# Changes to a minibinder against a bacterial acyl carrier protein

The target was an acyl carrier protein from a Pseudomonadota bacterium, or possibly one domain of it. Its site was largely helical, with hydrophobic side chains lying among charged, mostly acidic ones.

Target sequence: MTVKPTESDLRQLIAGVVNREIGLLTPETSLQDALCIDSIDVLRLLAAAEQRYGIHIADEEMVELRCYGDLLGLLGIRTPEPVS

Starting binder, 94 residues: SMSPKLRRLMREMEKAYKTAKRPESSPEEIRKAIKDFAMALMMFILELIRKGKNEKARERLGKLLDELMENRDDPKAAIEIMEAILEVLEEVNQ

Modelled complex:
């Protein structure tokens, strides 16, 4: 049984992987730098997201992930569009 | 008993390492080889996590991956880190 990907649920998943509360995340937030986590924790997060949301992250998609916004896009989570 | 995907990724890392170590490789070729190595290693670690295997090796490889990326502009350091990674991979393969 899989869970619908929402931003609220994703934030809980991230907090669980990093084992602490997380602050504000914007689409530009670097997954590694702003979360102060190493590469293994990013990879754990990706695997956990695959299992929880019932998806498969292709290798090509994984190597292009840099920011929180990339992760949102991969999961199909809509965010308010920034005013341009 | 490594899967075909893991064996392929290991060969990709070995190929990138050989390219980075060649005396005639340009700085651009070395930097690309380091990037190719790091990407293959990320895929390798992710596959181990997906299968729930080799927890201690995953931790070591993750730390070495971070060291490699921190030293990507220092070819001598990067090559030494690649060598350490390949040693860990041989242990996993056994």
């Amino acid at each position: 049984m899989t869970v619908k990907p929402t931003e609220s649920d994703l934030r809980q998943l991230i907090a669980g992987v990093v084992n602490r509360e997380i602050g504000l995340l914007t689409p530009e937030t670097s997954l590694q730098d702003a979360l102060c986590i190493d590469s293994i924790d990013v990879l754990r997060l990706l695997a956990a997201a695959e299992q929880r949301y019932g998806i498969h992250i292709a290798d090509e998609e994984m190597v292009e992930l840099r920011c929180y916004g990339d992760l949102l896009g991969l999961l199909g989570i809509r965010t308010p569009e920034p005013v341009s | 008993s490594m899967s075909p995907k893991l064996r392929r990724l290991m060969r990709e890392m070995e190929k990138a390492y050989k390219t980075a170590k060649r005396p005639e490789s340009s700085p651009e070729e070395i930097r690309k080889a380091i990037k190719d190595f790091a990407m293959a290693l990320m895929m390798f670690i992710l596959e181990l996590i997906r299968k729930g295997k080799n927890e201690k090796a995953r931790e070591r490889l993750g730390k070495l991956l971070d060291e490699l990326m921190e030293n990507r502009d220092d070819p001598k350091a990067a090559i030494e880190i690649m060598e350490a990674i390949l040693e860990v991979l041989e242990e996993v393969n056994q």

Nothing was measured: all structures were predicted, and each outcome came from comparing computed interfaces.

In the starting model, binder helix 2 laid Met39, Met43, Ile45, Leu46 and Ile49 against a target surface that included Leu43, Ala47, Met62 and Val63. Binder Lys5, Arg50 and Glu59 formed salt bridges with target Asp59, Glu50 and Arg44, respectively, while Leu65 and Asp66 on binder helix 3 met target Ser39. Each step changed the running best, initially this starting binder.

## Step 1: p.Met42Ser/p.Arg50Leu

This pair of helix 2 changes came out far behind in the prediction. Binder Met42 had grazed target Leu43, Met62 and Val63, while Arg50 had paired with target Glu50 and hydrogen-bonded to the Ile57 backbone. The variant could not be placed reliably. A leucine side chain can make neither polar interaction, a plausible cost, although the two changes were not separated.

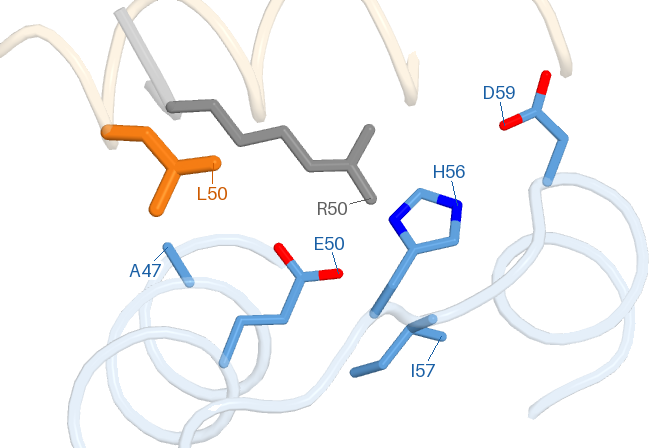
Binder p.Arg50Leu, with the old side chain in gray, the new one in orange, and target Ala47, Glu50, His56, Ile57 and Asp59 in blue. In every panel, a dashed line is a polar contact in that particular model; a bond that most other predictions lack is treated as absent in the text.

## Step 2: p.Met43Leu/p.Asp66Ser

The prediction put this variant behind the running best. Leucine at binder position 43 kept methionine's contacts with target Asp59 and Met62 and added Val63. Serine at binder position 66 only brushed target Asp38, losing aspartate's hydrogen bonds to target Ser39. That loss may have outweighed any relief from removing a negative charge beside Asp38.

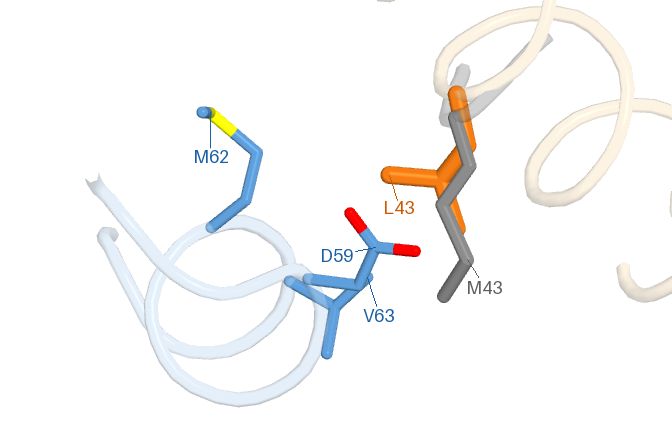
Binder p.Met43Leu beside target Asp59, Met62 and Val63.

## Step 3: p.Arg58Lys/p.Asp66Glu

These charge-preserving changes on helix 3 also came out behind. Binder Lys58, like the arginine, made only marginal contact with target Ile40, against which binder Ile45 now rested. Binder Glu66 kept the hydrogen bond to the target Ser39 backbone but lost the other bond to that serine and pressed against target Asp38. The longer acid may have fitted less well beside a like charge.

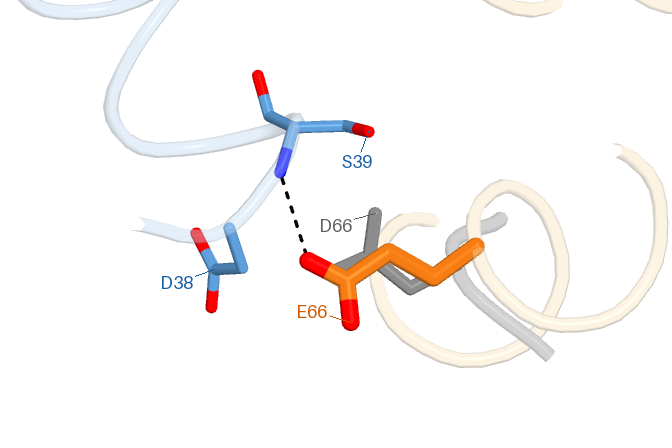
Binder p.Asp66Glu with target Asp38 and Ser39.

## Step 4: p.Met13Leu/p.Met39Glu

This variant came out ahead in the prediction, and both changes were carried forward. Binder position 13, on helix 1, had no persistent target contact before or after. On helix 2, Glu39 lay against target Val63 as methionine had, presumably through its aliphatic stem. The contacts did not explain the gain, and neither change could be credited alone.

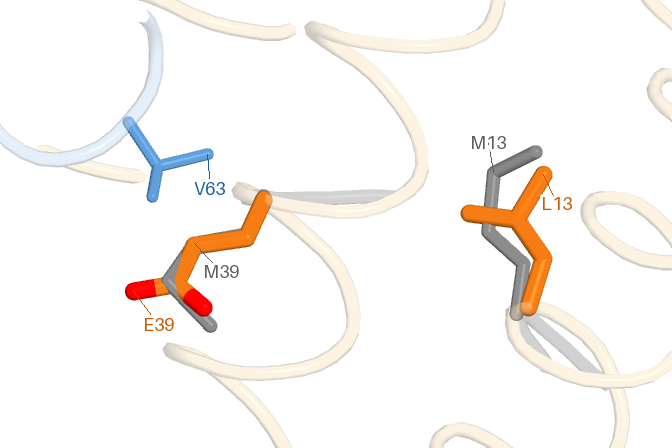
Binder p.Met13Leu/p.Met39Glu, shown with target Val63.

## Step 5: p.Arg50Lys/p.Glu59Trp

Together these changes fell far behind the new running best. Binder Lys50 retained the salt bridge to target Glu50 but not the hydrogen bond to the Ile57 backbone, consistent with arginine's broader guanidinium group being better able to serve both. Binder Glu59 had sat near the like charge of target Asp38 in the running best, and Trp59 found no lasting contact. Binder Met42 also lost its packing against target Met62, so the cause remained uncertain.

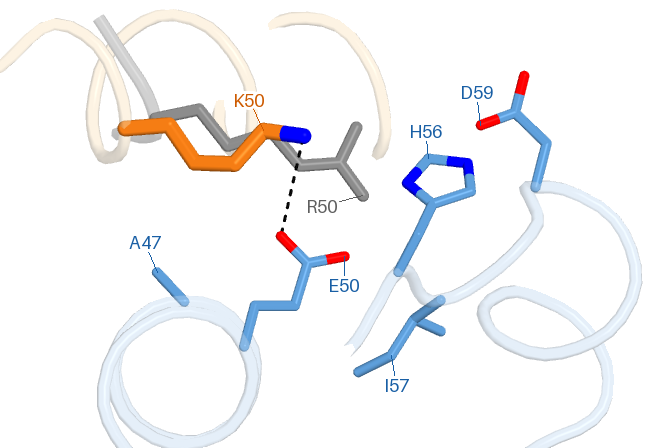
Binder p.Arg50Lys near target Glu50, His56, Ile57 and Asp59.

## Step 6: p.Ile49Tyr

This single change left the design far behind in the prediction. Ile49, on binder helix 2, had nestled against target Ile40, Leu43 and Arg44, whereas the tyrosine variant had no dependable position on the target. A compact aliphatic side chain probably suited this space better than a long aromatic one with a polar tip.

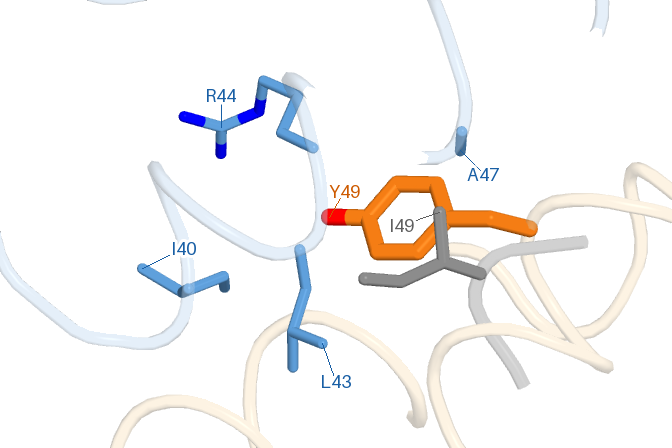
Binder p.Ile49Tyr among target Ile40, Leu43, Arg44 and Ala47.

## Step 7: p.Met42Leu

Leucine at binder position 42 came out far behind. Methionine had rested on target Met62 and Val63, and after the change the arrangement of the complex was uncertain. Hydrophobicity alone was evidently insufficient here, perhaps because the shorter, branched leucine could not follow methionine's flexible path to the target.

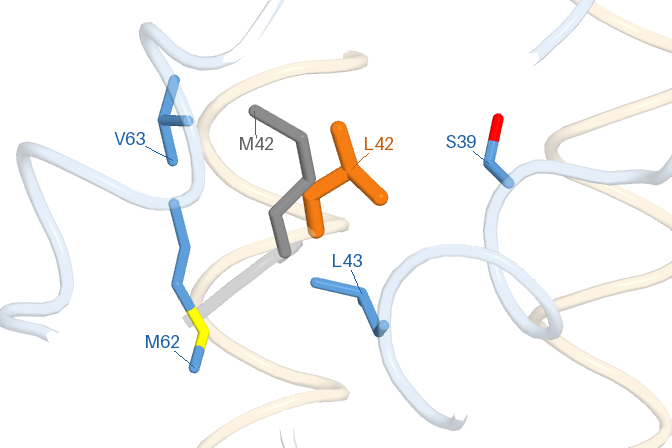
Binder p.Met42Leu with target Ser39, Leu43, Met62 and Val63.

## Step 8: p.Met42Arg/p.Asp66Glu

The prediction placed this pair far behind. Binder Arg42 contacted target Ser39 instead of Met62 and Val63, and binder Glu66 stayed near target Asp38 without hydrogen-bonding to Ser39. Binder Glu39, Met43 and Ile45 lost contact with target Val63, Met62 and Leu43, respectively. Meanwhile, binder Arg50 gained a salt bridge to target Asp59, and Leu65 reached target Ile40. The rearrangement suggested that the hydrophobic patch accommodated a bulky charge poorly, though Glu66 may have contributed.

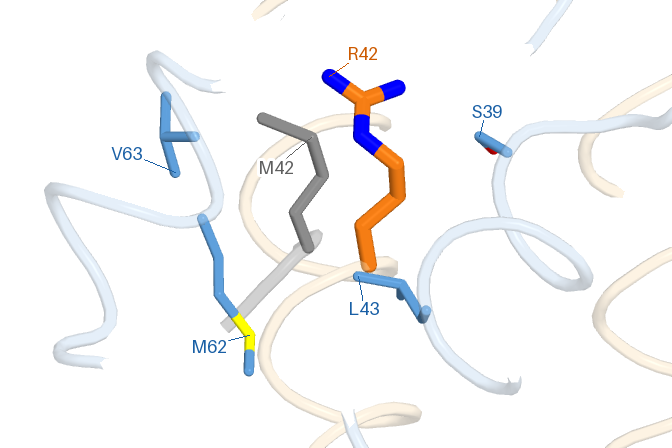
Binder p.Met42Arg alongside target Ser39, Leu43, Met62 and Val63.

## Step 9: p.Leu46Ile/p.Asp66Asn

This variant finished far behind the running best. Binder Ile46 touched target Leu43 and Met62 as leucine had, and binder Ile49 gained contact with target Ala47. Neutral Asn66 removed the binder's like charge beside target Asp38 and kept a hydrogen bond to Ser39, but lost the one to its backbone. Either that loss or isoleucine's β-branching within helix 2 could have been responsible.

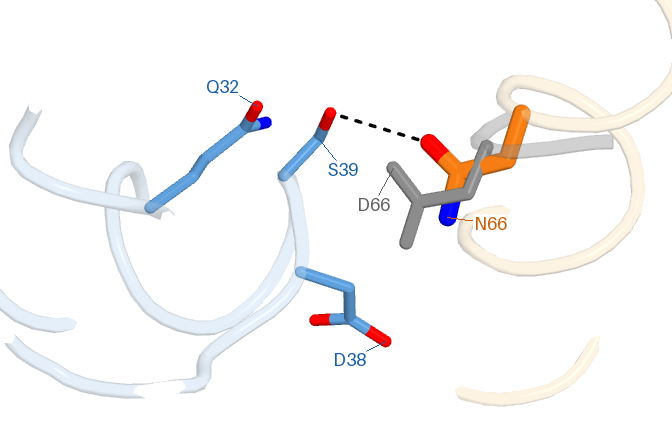
Binder p.Asp66Asn with target Gln32, Asp38 and Ser39.

## Step 10: p.Leu65Phe

With phenylalanine at this helix 3 position, the design came out far behind in the prediction. Both side chains lay against target Ser39, but neighboring binder Asp66 lost its hydrogen bond to that residue's backbone. The larger ring may have disturbed the spacing that the bond required.

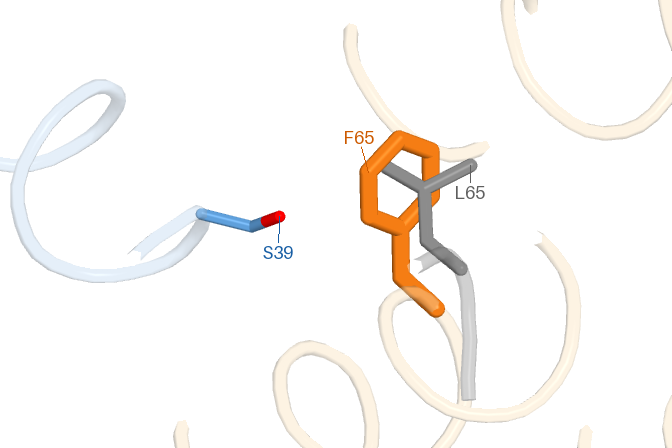
Binder p.Leu65Phe next to target Ser39.

## Step 11: p.Met43Ala

The alanine variant came out ahead and became the running best. Binder Met43 had contacted target Asp59 and Met62, whereas Ala43 reached only Asp59. The gain thus came with less contact at this position. Alanine's strong preference for helices, or reduced crowding between helix 2 and the target, might account for it.

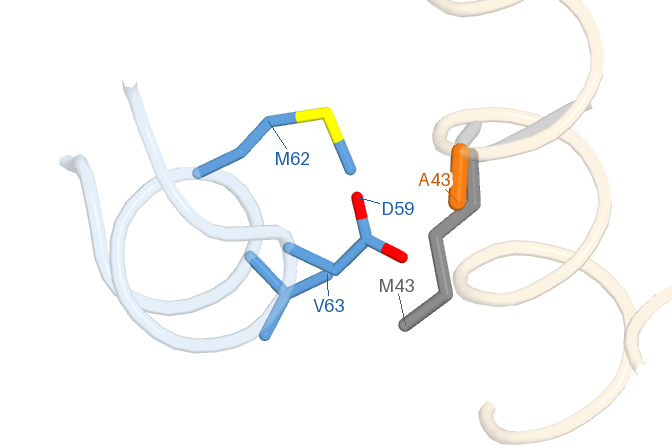
Binder p.Met43Ala opposite target Asp59, Met62 and Val63.

## Step 12: p.Ala43Asn/p.Asp66Asn

Two asparagines put the design far behind in the prediction. Binder Asn43 still touched target Asp59, and binder Asn66 kept the hydrogen bonds to target Ser39, including the backbone bond, although it no longer packed against that residue. Binder Leu46 also lost target Met62. Preserving those bonds while removing the charge near target Asp38 was therefore not enough, and asparagine's low helix propensity may have mattered at either position.

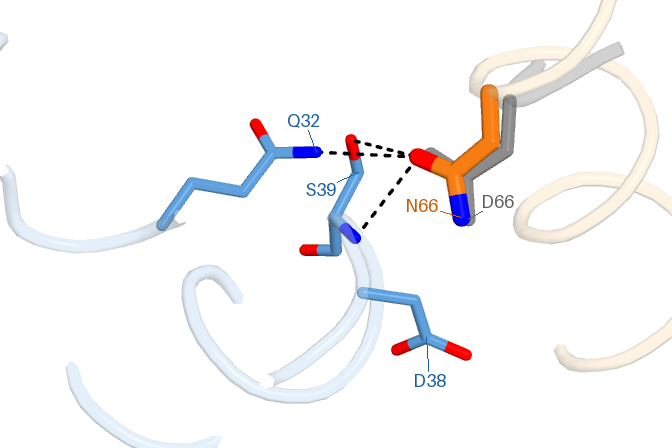
Binder p.Asp66Asn beside target Gln32, Asp38 and Ser39.

## Step 13: p.Ile45Lys/p.Arg58Tyr

This combination landed far behind the running best. Binder Ile45 had covered target Leu43, while Arg58 had only skimmed target Ile40. No reliable complex emerged for the variant. Placing a charged lysine against a hydrophobic leucine seemed the likelier problem, but the tyrosine was not tested separately.

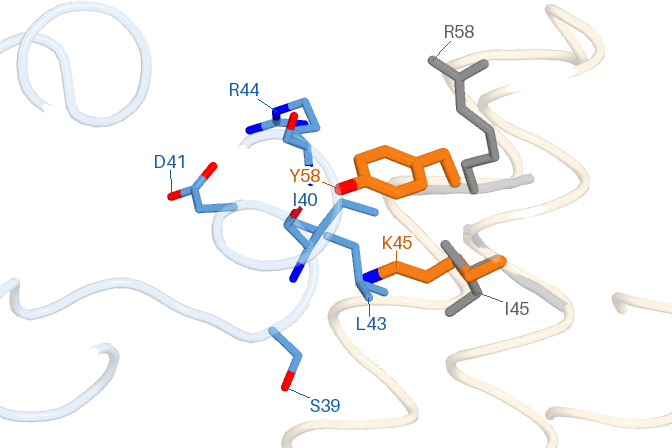
Binder p.Ile45Lys/p.Arg58Tyr, overlaid on the earlier design's pose, with target Ser39, Ile40, Asp41, Leu43 and Arg44.

## Step 14: p.Arg50Asp/p.Ala78Arg

The pair came out far behind in the prediction. Binder Arg50 had engaged target Glu50 and the Ile57 backbone, whereas Ala78, on binder helix 4, had no regular target contact. The variant's placement was too uncertain to assign contacts. Reversing the charge at position 50 would set an acid opposite target Glu50, which offered a likely explanation without excluding an effect of Arg78.

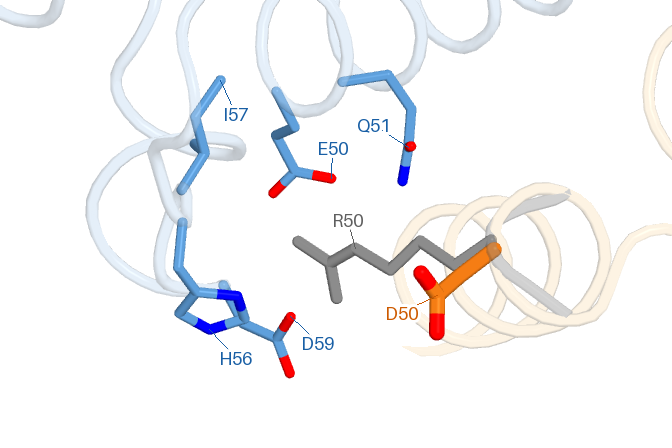
Binder p.Arg50Asp, superimposed on the earlier design's pose, with target Glu50, Gln51, His56, Ile57 and Asp59.

## Step 15: p.Met42Gln

Glutamine came out about level with the running best, and methionine was retained. Binder Gln42 lay against target Met62 just as Met42 had. Given the result for leucine, albeit in an earlier design, reach and flexibility in an uncharged side chain appeared to matter more here than hydrophobicity.

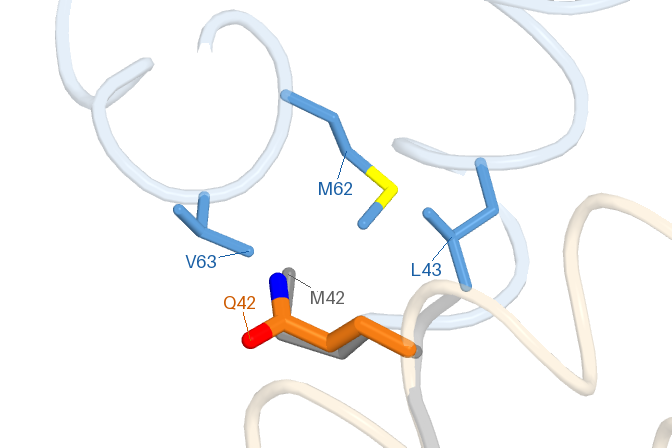
Binder p.Met42Gln with target Leu43, Met62 and Val63.

## Step 16: p.Arg50Ser/p.Gly62Trp

In the prediction, this variant dropped far behind. It could not be positioned with confidence, and either change offered a reason. Serine was probably too short to replace binder Arg50's links to target Glu50 and Ile57. On binder helix 3, Gly62 had lain just within reach of target Ile40, where tryptophan may have lacked room.

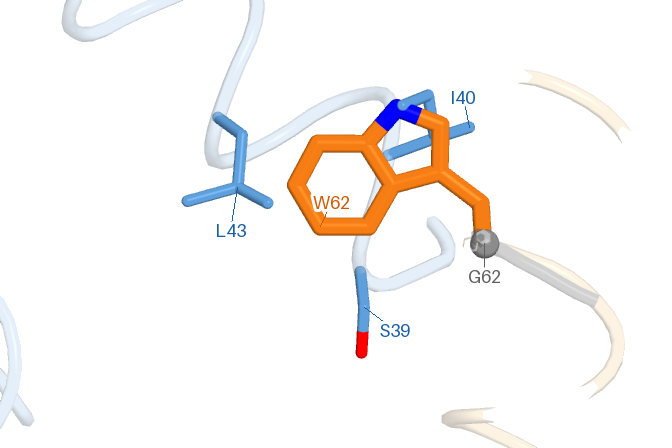
Binder p.Gly62Trp, laid onto the earlier design's pose, with target Ser39, Ile40 and Leu43.

## Step 17: p.Phe37Leu/p.Arg58Gln

These changes came out ahead in the prediction, and both were kept. Neither side chain at position 37 of binder helix 2 held a target contact. Binder Gln58 lightly touched target Arg44 as well as Ile40, which arginine had also grazed. Elsewhere, binder Ile49 gained packing against target Ile40, and Ala43 lost target Asp59. Removing a positive charge near target Arg44 may have helped, although an indirect effect of Leu37 was also possible.

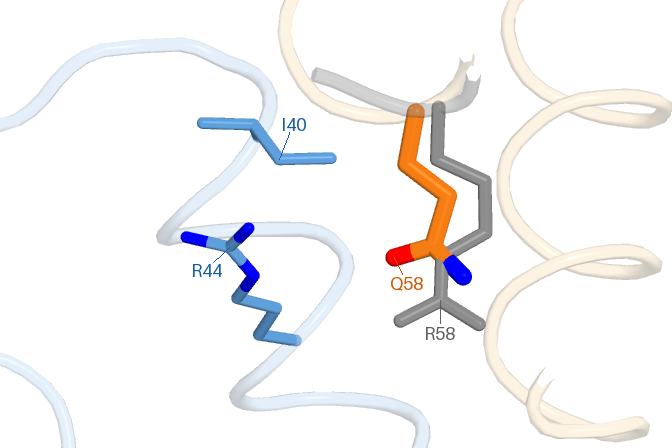
Binder p.Arg58Gln near target Ile40 and Arg44.

## The final design: p.Met13Leu/p.Phe37Leu/p.Met39Glu/p.Met43Ala/p.Arg58Gln

The design from step 17 was the best overall. It came out far ahead of the starting binder, with a confidently predicted interface.

Final sequence: SMSPKLRRLMRELEKAYKTAKRPESSPEEIRKAIKDLAEALMAFILELIRKGKNEKAQERLGKLLDELMENRDDPKAAIEIMEAILEVLEEVNQ

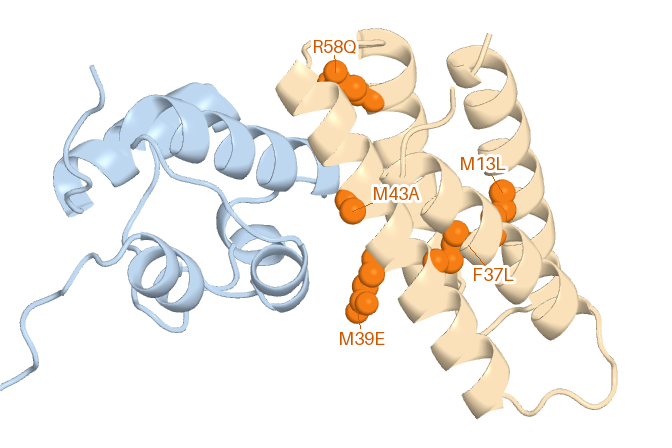
The final complex, with the target in pale blue, the binder in pale orange, and side chains that differ from the start as orange spheres.

## What the predictions favored

The predictions favored aliphatic side chains at binder Ile45, Leu46 and Ile49, together covering target Ile40, Leu43, Ala47 and Met62. Binder position 42 suited a long, flexible, uncharged residue, methionine or glutamine, against target Met62. Alanine was preferred to methionine at binder position 43, the only gain traced to a single change.

Around this core, the best design kept binder Arg50 on target Glu50 and the Ile57 backbone, and binder Leu65 and Asp66 on target Ser39. Every variant replacing Arg50 or Asp66 came out behind, though each carried a second change. Binder Lys5 and Glu59 paired with target Asp59 and Arg44, and binder Glu39 rested on target Val63.

The clearest things to avoid in the binder were tyrosine at 49, phenylalanine at 65 and leucine at 42. Paired changes also argued, less directly, against positive charges at 42 or 45 and a bulky side chain at 62.